The target was a peptidase C39-like domain-containing protein from Methanosarcinaceae.

Target sequence: MDGSLRTWEDDNIFCGPIAAGITLIYFDDQHYDGFVDSSNENQDDLLSLIINGGYIPNQGTTALTIKNGLNDYLEDQNLDDDYSADSRYSFSFSKLKSLINSDKPAIVLTVNHPTYTNHWLIAHGYVELINYKYMIVNNGWGGNNVNVAVDGYIDDMVYID

Starting minibinder sequence: QKPYKLIIKMVNREKVEFEVNSYEDVKKAIEKLKTEFEKDKDEDLFENLEEIFKKLKKLIESR

In silico complex, binder last:
Amino acid sequence: MDGSLRTWEDDNIFCGPIAAGITLIYFDDQHYDGFVDSSNENQDDLLSLIINGGYIPNQGTTALTIKNGLNDYLEDQNLDDDYSADSRYSFSFSKLKSLINSDKPAIVLTVNHPTYTNHWLIAHGYVELINYKYMIVNNGWGGNNVNVAVDGYIDDMVYID
Amino acid sequence: QKPYKLIIKMVNREKVEFEVNSYEDVKKAIEKLKTEFEKDKDEDLFENLEEIFKKLKKLIESR
Repeated sequence: MDGSLRTWEDDNIFCGPIAAGITLIYFDDQHYDGFVDSSNENQDDLLSLIINGGYIPNQGTTALTIKNGLNDYLEDQNLDDDYSADSRYSFSFSKLKSLINSDKPAIVLTVNHPTYTNHWLIAHGYVELINYKYMIVNNGWGGNNVNVAVDGYIDDMVYID
Repeated sequence: QKPYKLIIKMVNREKVEFEVNSYEDVKKAIEKLKTEFEKDKDEDLFENLEEIFKKLKKLIESR
């Protein structure tokens, strides 16, 4: 099954555009093939489109800039009747579960995290055991299927629903 | 004793739910997850789940 997220990284591109690119290509691969035109279905071309097309700047980003960039992109792809990007300014494990149960990943912010500092992760799974809660993430650094505990370092969410 | 409930869900994969009372139930959960790994050839997923299985073993031992 080819349902996993693509593992992208780039030394010169900030984590916000990378997380958005991985999310868009995931929807193109798994939900509807009109998310990304076939000429842009590779890392370099899609990230260039996102940045140089003016959707998400190659700099430190916020949930608002990622959400707005994704919504502008969806509108330009004529997808805004069926899909929209939304954000939360605090993490919700319940919302994450709802998204992932619907085969939709979420872009999740870490703040002052011991490993990730201030960074955007792409959560595409969850683990729940009593009081223990984890995300299973693509870290935008070339790592995938990494467990990240849901704790006080986990903050904003951006997702396409 | 009430069983512990383990839930694992990833996009485009079946949700895994186990009621865990014993080490044998942990083994069953591991084997089901290995089947999912084989389909996707994801070499890191099982290693990353080992910490969760360690927590399960400790919880069972403390009952």

All structures and outcomes described here were computational predictions of the interface, and none was checked by experiment.

The first trial, N12K, left the prediction essentially unchanged. From a binder loop, Asn12 had hydrogen-bonded to target Tyr26, Gln30 and the backbone of Gly3. Lysine gave up these bonds but still lay against target Gly3 and Gln30 and kept the backbone hydrogen bond to Asp103. The asparagine's polar network therefore seemed dispensable in this setting, and the starting design remained the running best.

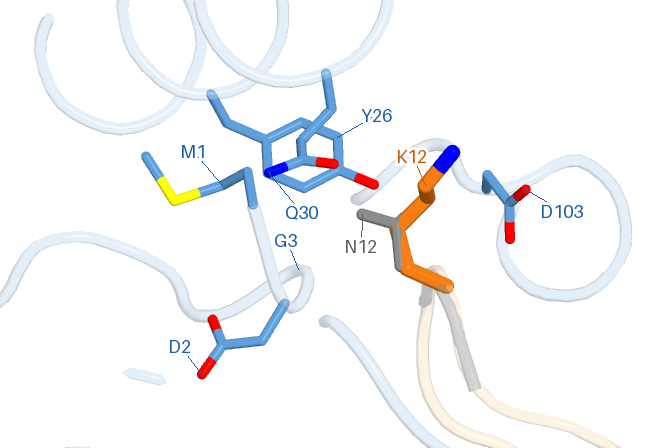
N12K with target Gly3, Tyr26, Gln30 and Asp103, showing the old side chain in gray, the new one in orange and the target's residues in blue. The close-ups each come from a single predicted structure, whose polar contacts are dashed; a bond that most other predictions lack is treated as absent in the text.

I52K+K55L produced neither a predicted gain nor a loss. In the binder's second helix, Lys52 kept the isoleucine's contact with target Tyr134 but not with Val127, while Leu55 only grazed target Tyr132, where the lysine had rested against both tyrosines. Binder Leu49 and Phe53 now met target Val127, perhaps compensating. The pair was not kept.

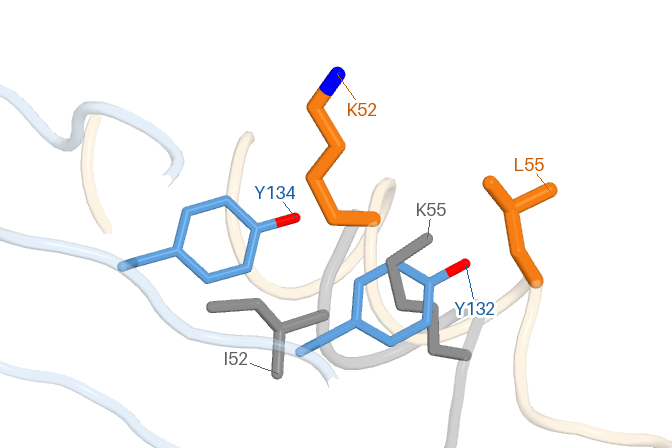
I52K+K55L with target Tyr132 and Tyr134, the old binder superimposed on the new pose.

K39P also made no appreciable predicted difference. Neither lysine nor proline at this position in the second helix held a steady contact with the target. Proline usually disturbs a helix, but the model tolerated it here, and the running best stood.

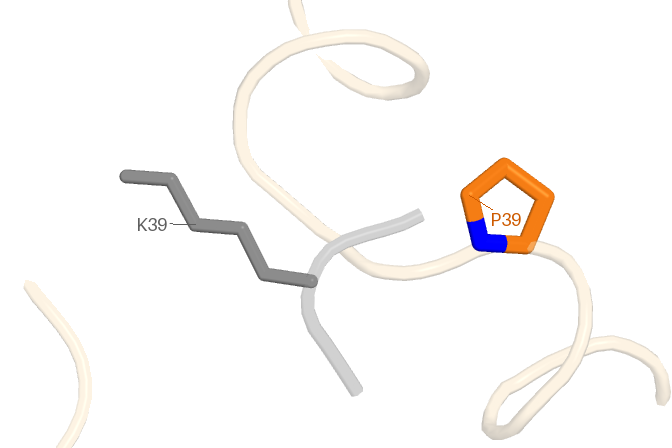
K39P, with the old binder superimposed on the new pose and no target residue near enough to draw.

With L59M, the prediction again stayed level. Near the end of the second helix, Leu59 had touched target Leu129, and the longer methionine reached Ile130 and Tyr132 as well. Binder Asn48, however, lost its backbone hydrogen bond to target Asn147. The wider contact brought no net benefit, and leucine stayed.

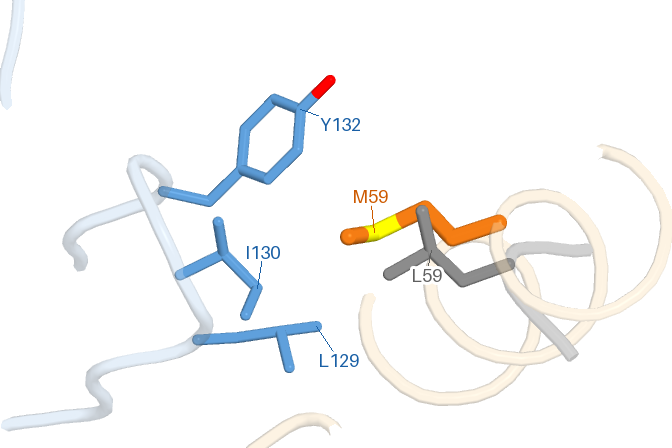
L59M with target Leu129, Ile130 and Tyr132.

I8F gave a predicted gain. On the binder's first strand, Ile8 had rested against target Val127, whereas the phenylalanine ring spanned both Val127 and Ile136. The second helix also engaged differently: Leu49 met target Val127 and Asn147, and the Leu45 backbone bonded to Asn147, while binder Asn48 lost its hydrogen bonds to the target. The larger ring plausibly filled this hydrophobic patch better and helped seat the helix. This design became the running best.

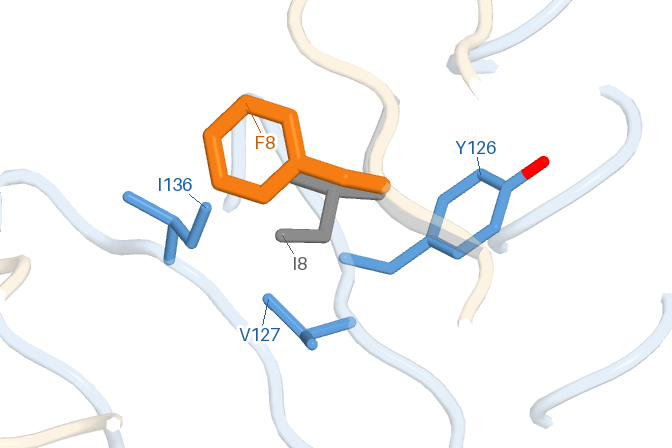
I8F with target Tyr126, Val127 and Ile136.

F8N+V20F caused a large predicted loss. Binder Phe8 had covered target Val127 and Ile136, and Val20, on the second strand, had touched target Leu129, but the variant could not be placed reliably on the target at all. A polar amide on a hydrophobic patch or crowding by the new ring could each have been responsible. Both substitutions were discarded.

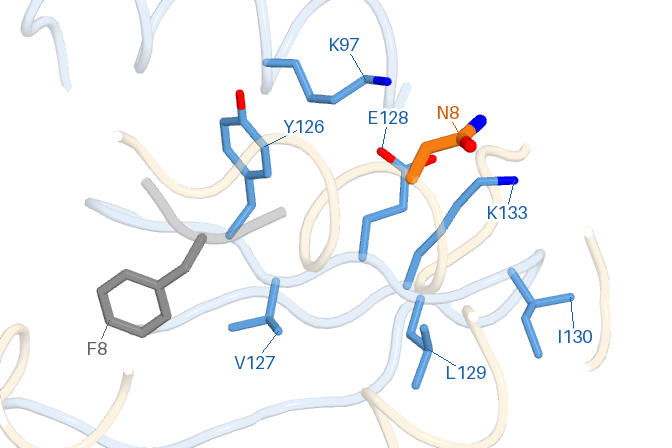
F8N with nearby target residues including Val127 and Leu129, the variant superimposed on the earlier design's pose.

A large predicted loss followed K15T. Lys15, in a binder loop, had only brushed target Asn101 and Tyr126, and threonine still brushed Asn101. Further away, the Leu45 backbone bond to target Asn147 and the Leu49 contacts gained with I8F disappeared. The local contacts did not explain so large an effect, and lysine was retained.

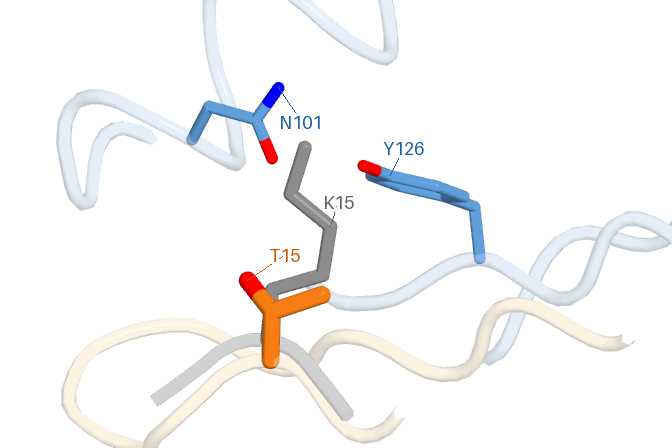
K15T with target Asn101 and Tyr126.

I7K+L56I likewise brought a large predicted loss. Binder residue 7 kept its backbone pairing with target Glu128, and the lysine formed no salt bridge with that acid. In the second helix, Ile56 held target Leu129 but lost the leucine's contact with Tyr132, and the same Leu45 and Leu49 interactions vanished. A β-branched side chain may have fitted the helix less well, although its effect could not be separated from that of I7K. Neither was kept.

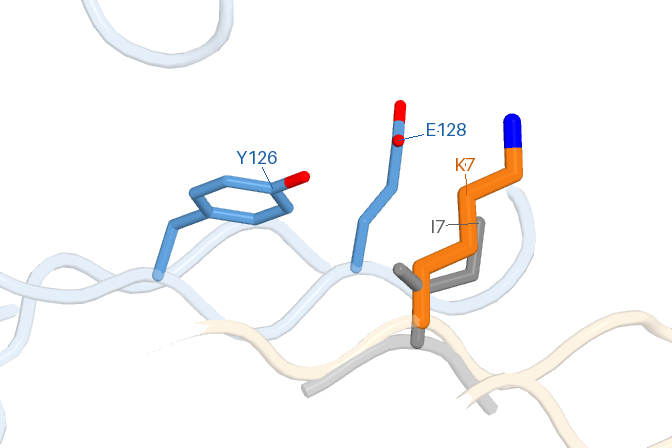
I7K with target Tyr126 and Glu128.

For K5E, the predicted loss was also large. Both lysine and glutamate, on the binder's first strand, made only marginal contact with target Glu128, Leu129 and Ile130. Negative charge near target Glu128 might have been unfavorable, but the direct contacts offered no explanation. Binder Leu45 and Leu49 again lost their hold on target Asn147, and the substitution was dropped.

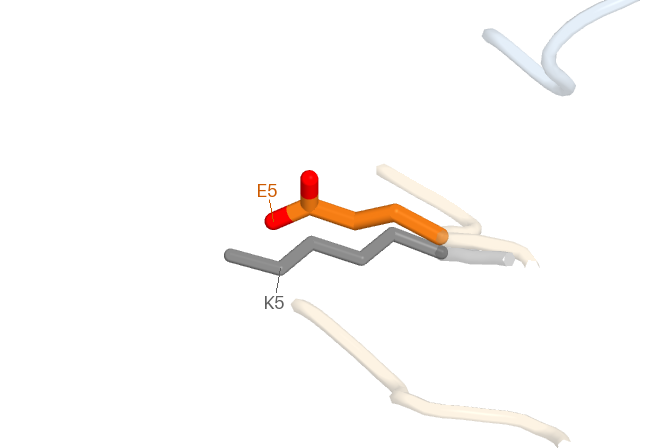
K5E, with no target residue near enough to draw.

K15R+K41P resulted in a large predicted loss. Binder Arg15 skimmed target Asn101 and Tyr126 as lysine had, and position 41 had no steady target contact before or after. Binder Leu45 and Leu49 released target Asn147, and Phe53 left Val127. Proline may have distorted the second helix, but position 15 had already proved sensitive without preserving its charge, and arginine could have contributed too. The running best was unchanged.

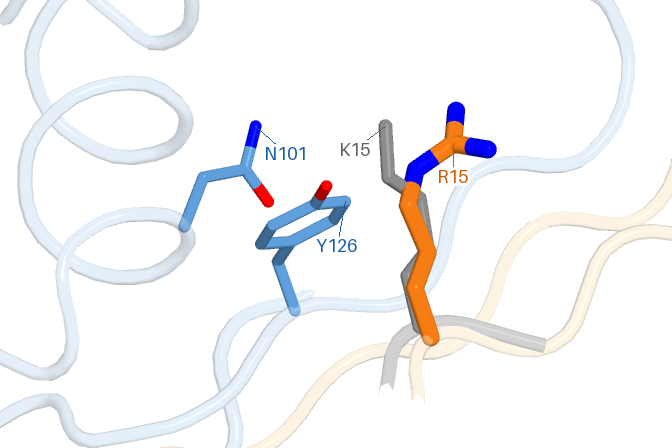
K15R with target Asn101 and Tyr126.

L45V led to a large predicted loss. Binder Leu45 had lain against target Ile136 and Asn145, with its backbone bonded to Asn147. Valine retained only the Asn145 contact, and binder Leu49 came away from target Val127. This single substitution suggested that position 45 needed a side chain long enough to reach target Ile136, and leucine was kept.

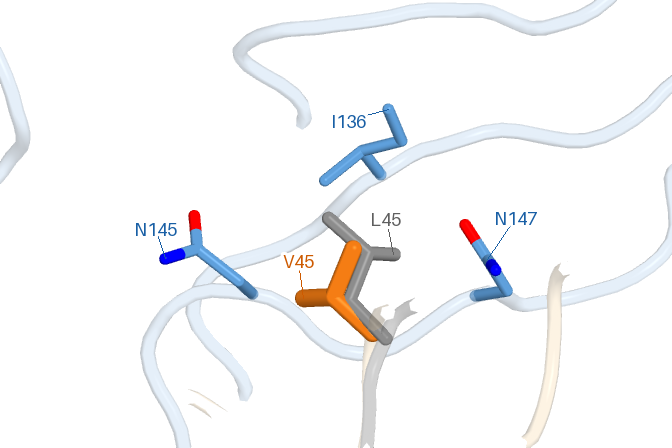
L45V with target Ile136, Asn145 and Asn147.

The outcome of Y4F+D40R was a predicted loss. Binder Phe4 met target Ile130 just as tyrosine had. Binder Asp40 had sat near the like-charged target Asp2, and arginine removed that apparent repulsion without forming a steady contact of its own. Meanwhile, binder Phe8 lost target Ile136, Leu45 its bond to Asn147, and Leu49 its contact with Val127. These changes may have outweighed any electrostatic relief, and the pair was set aside.

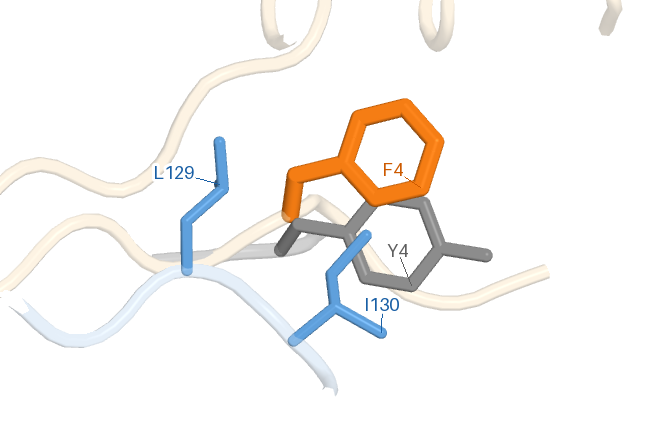
Y4F with target Leu129 and Ile130.

I7V+K9T left the prediction about where it had been. On the first strand, binder Thr9 lacked the lysine's salt bridge to target Asp103 and its contacts with Ile100 and Asn101, yet still rested against Tyr126. The backbone bonds from binder residues 7 and 9 to target Glu128 and Tyr126 survived. Strand pairing thus appeared to matter more than the salt bridge. The running best was retained.

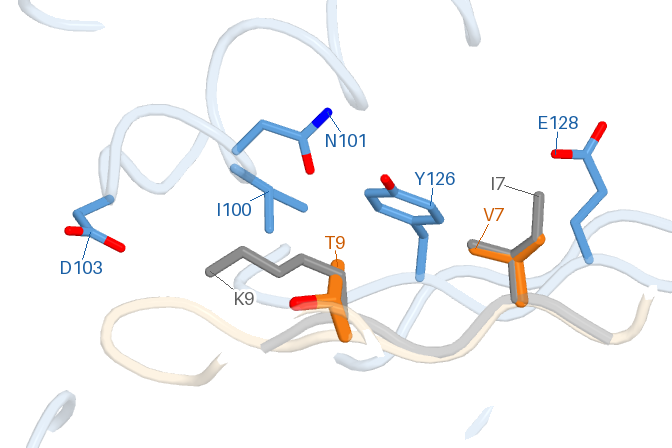
I7V+K9T with target Ile100, Asn101, Asp103, Tyr126 and Glu128.

K9F+F53Y produced a predicted loss. Binder Phe9 preserved the lysine's interactions except for the salt bridge. In the second helix, Phe53 had contacted target Val127 and Leu129, whereas Tyr53 made no steady contact, and binder Leu45 also lost target Ile136. Since the salt bridge had just been removed without penalty, a hydroxyl directed at a hydrophobic surface was the likelier cause, though it was not tested alone. Neither substitution was carried forward.

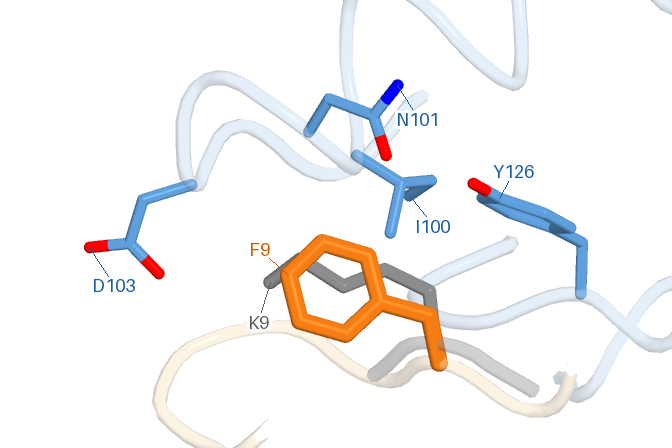
K9F with target Ile100, Asn101, Asp103 and Tyr126.

L45M+L56M yielded a predicted gain. Binder Met45 preserved the contacts with target Ile136 and Asn145 and the backbone bond to Asn147. Binder Met56 added target Ile130 to the Leu129 and Tyr132 that leucine had touched. Long, flexible side chains may have adapted better to these surfaces, consistent with the losses in the variants carrying Val45 or Ile56. The credit could not be divided, and both methionines entered the running best.

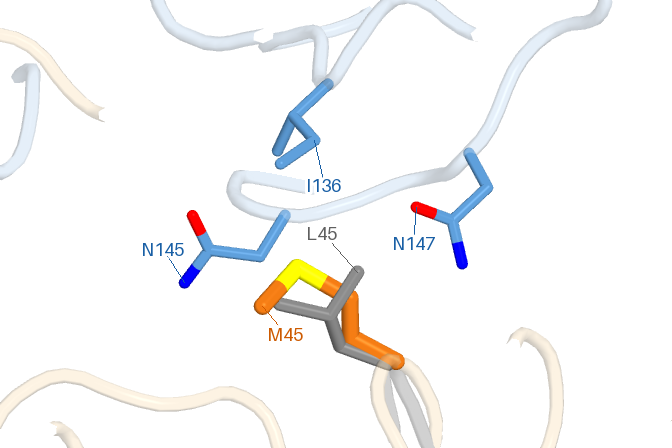
L45M with target Ile136, Asn145 and Asn147.

A predicted gain came from D42H+N48S. Binder Asp42 had by then merely touched target Asn145, whereas histidine also hydrogen-bonded to it, as did the backbone of neighboring binder Lys41. Binder Ser48 maintained a hydrogen bond to target Asn147, as asparagine had. Better polar anchoring of this end of the helix was a plausible explanation, although neither substitution was isolated. The pair joined the running best.

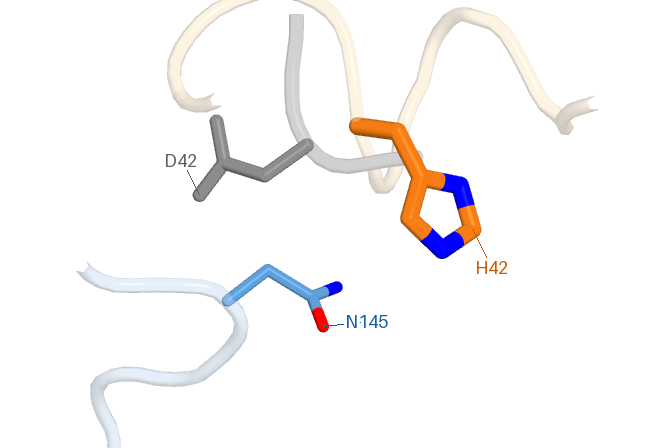
D42H with target Asn145.

K9S+K41Y incurred a large predicted loss. Binder Ser9 kept its pairing with target Tyr126 and hydrogen-bonded to Asn101, but gave up the Asp103 salt bridge. Binder Lys41 had formed a salt bridge with target Asp2 and a backbone bond to Asn145. Tyrosine only leaned against Asn145, and binder His42 lost that residue entirely. Given the earlier tolerance of Thr9, disruption around position 41 seemed the more probable cause. Both were rejected.

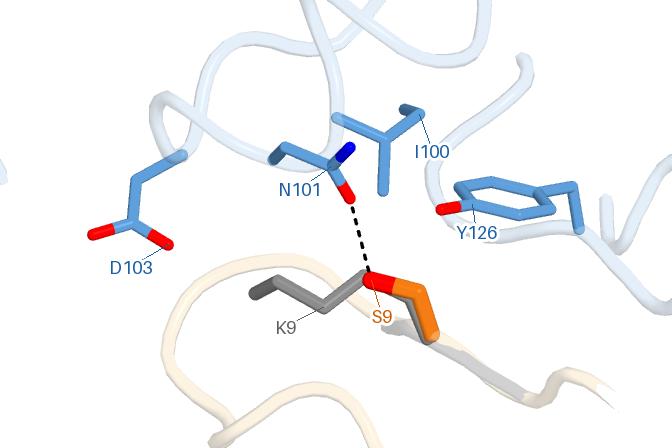
K9S with target Ile100, Asn101, Asp103 and Tyr126.

V11K+M45L gave a large predicted loss. In the binder loop, Val11 had nestled among target Tyr26, Ile100, Asp103, Lys104 and His124. Lysine kept only Tyr26 and His124, including the backbone bond to the latter, and binder Asn12 lost target Tyr26. Binder Leu45 reproduced the methionine's contacts and had served in earlier designs. A long, charged side chain in a pocket suited to valine was therefore the likelier problem, though the reversion may have contributed. The pair was not kept.

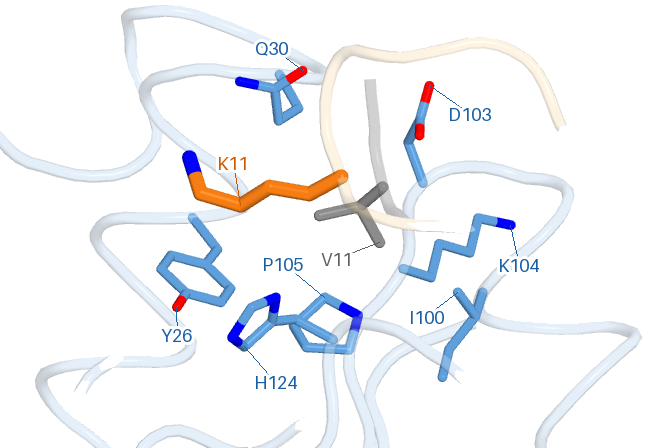
V11K with target Tyr26, Ile100, Asp103, Lys104 and His124.

The best design overall carried I8F+D42H+L45M+N48S+L56M. It represented a large predicted gain over the start, and its interface was modelled with confidence.

Final minibinder sequence: QKPYKLIFKMVNREKVEFEVNSYEDVKKAIEKLKTEFEKDKHEDMFESLEEIFKKMKKLIESR

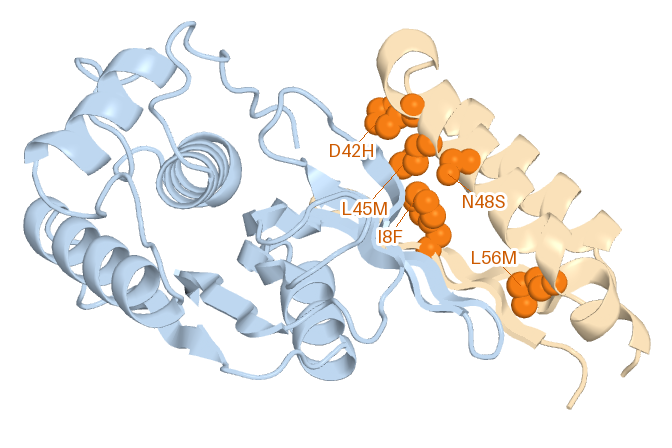
The final complex, with the target in pale blue, the binder in pale orange and the side chains that differ from the start as orange spheres.

Taken together, the predictions favored a binder that paired its backbone at positions 7, 9 and 11 with target Glu128, Tyr126 and His124, and covered the adjoining hydrophobic surface. They favored an aromatic ring at binder position 8, over target Val127 and Ile136, and a compact nonpolar residue at 11. Along the second helix, they favored long nonpolar side chains at 45 and 56, with methionines preferred as a pair, supported by Leu49 and Phe53 against target Val127. At the polar edge, binder Lys41, His42 and Ser48 supplied hydrogen bonds to target Asn145 and Asn147, with Lys41 also pairing with Asp2.

The predictions disfavored shortening binder residue 45 to valine and making the substitutions K5E or K15T, even though those lysines hardly met the target. Less certainly, because they were tested only in pairs, they argued against polar groups at binder positions 8 and 53, lysine at 11, isoleucine at 56, and proline or tyrosine at 41. Extra contacts alone did not ensure a predicted gain, and many losses coincided with the second helix loosening its hold on target Val127, Asn145 or Asn147.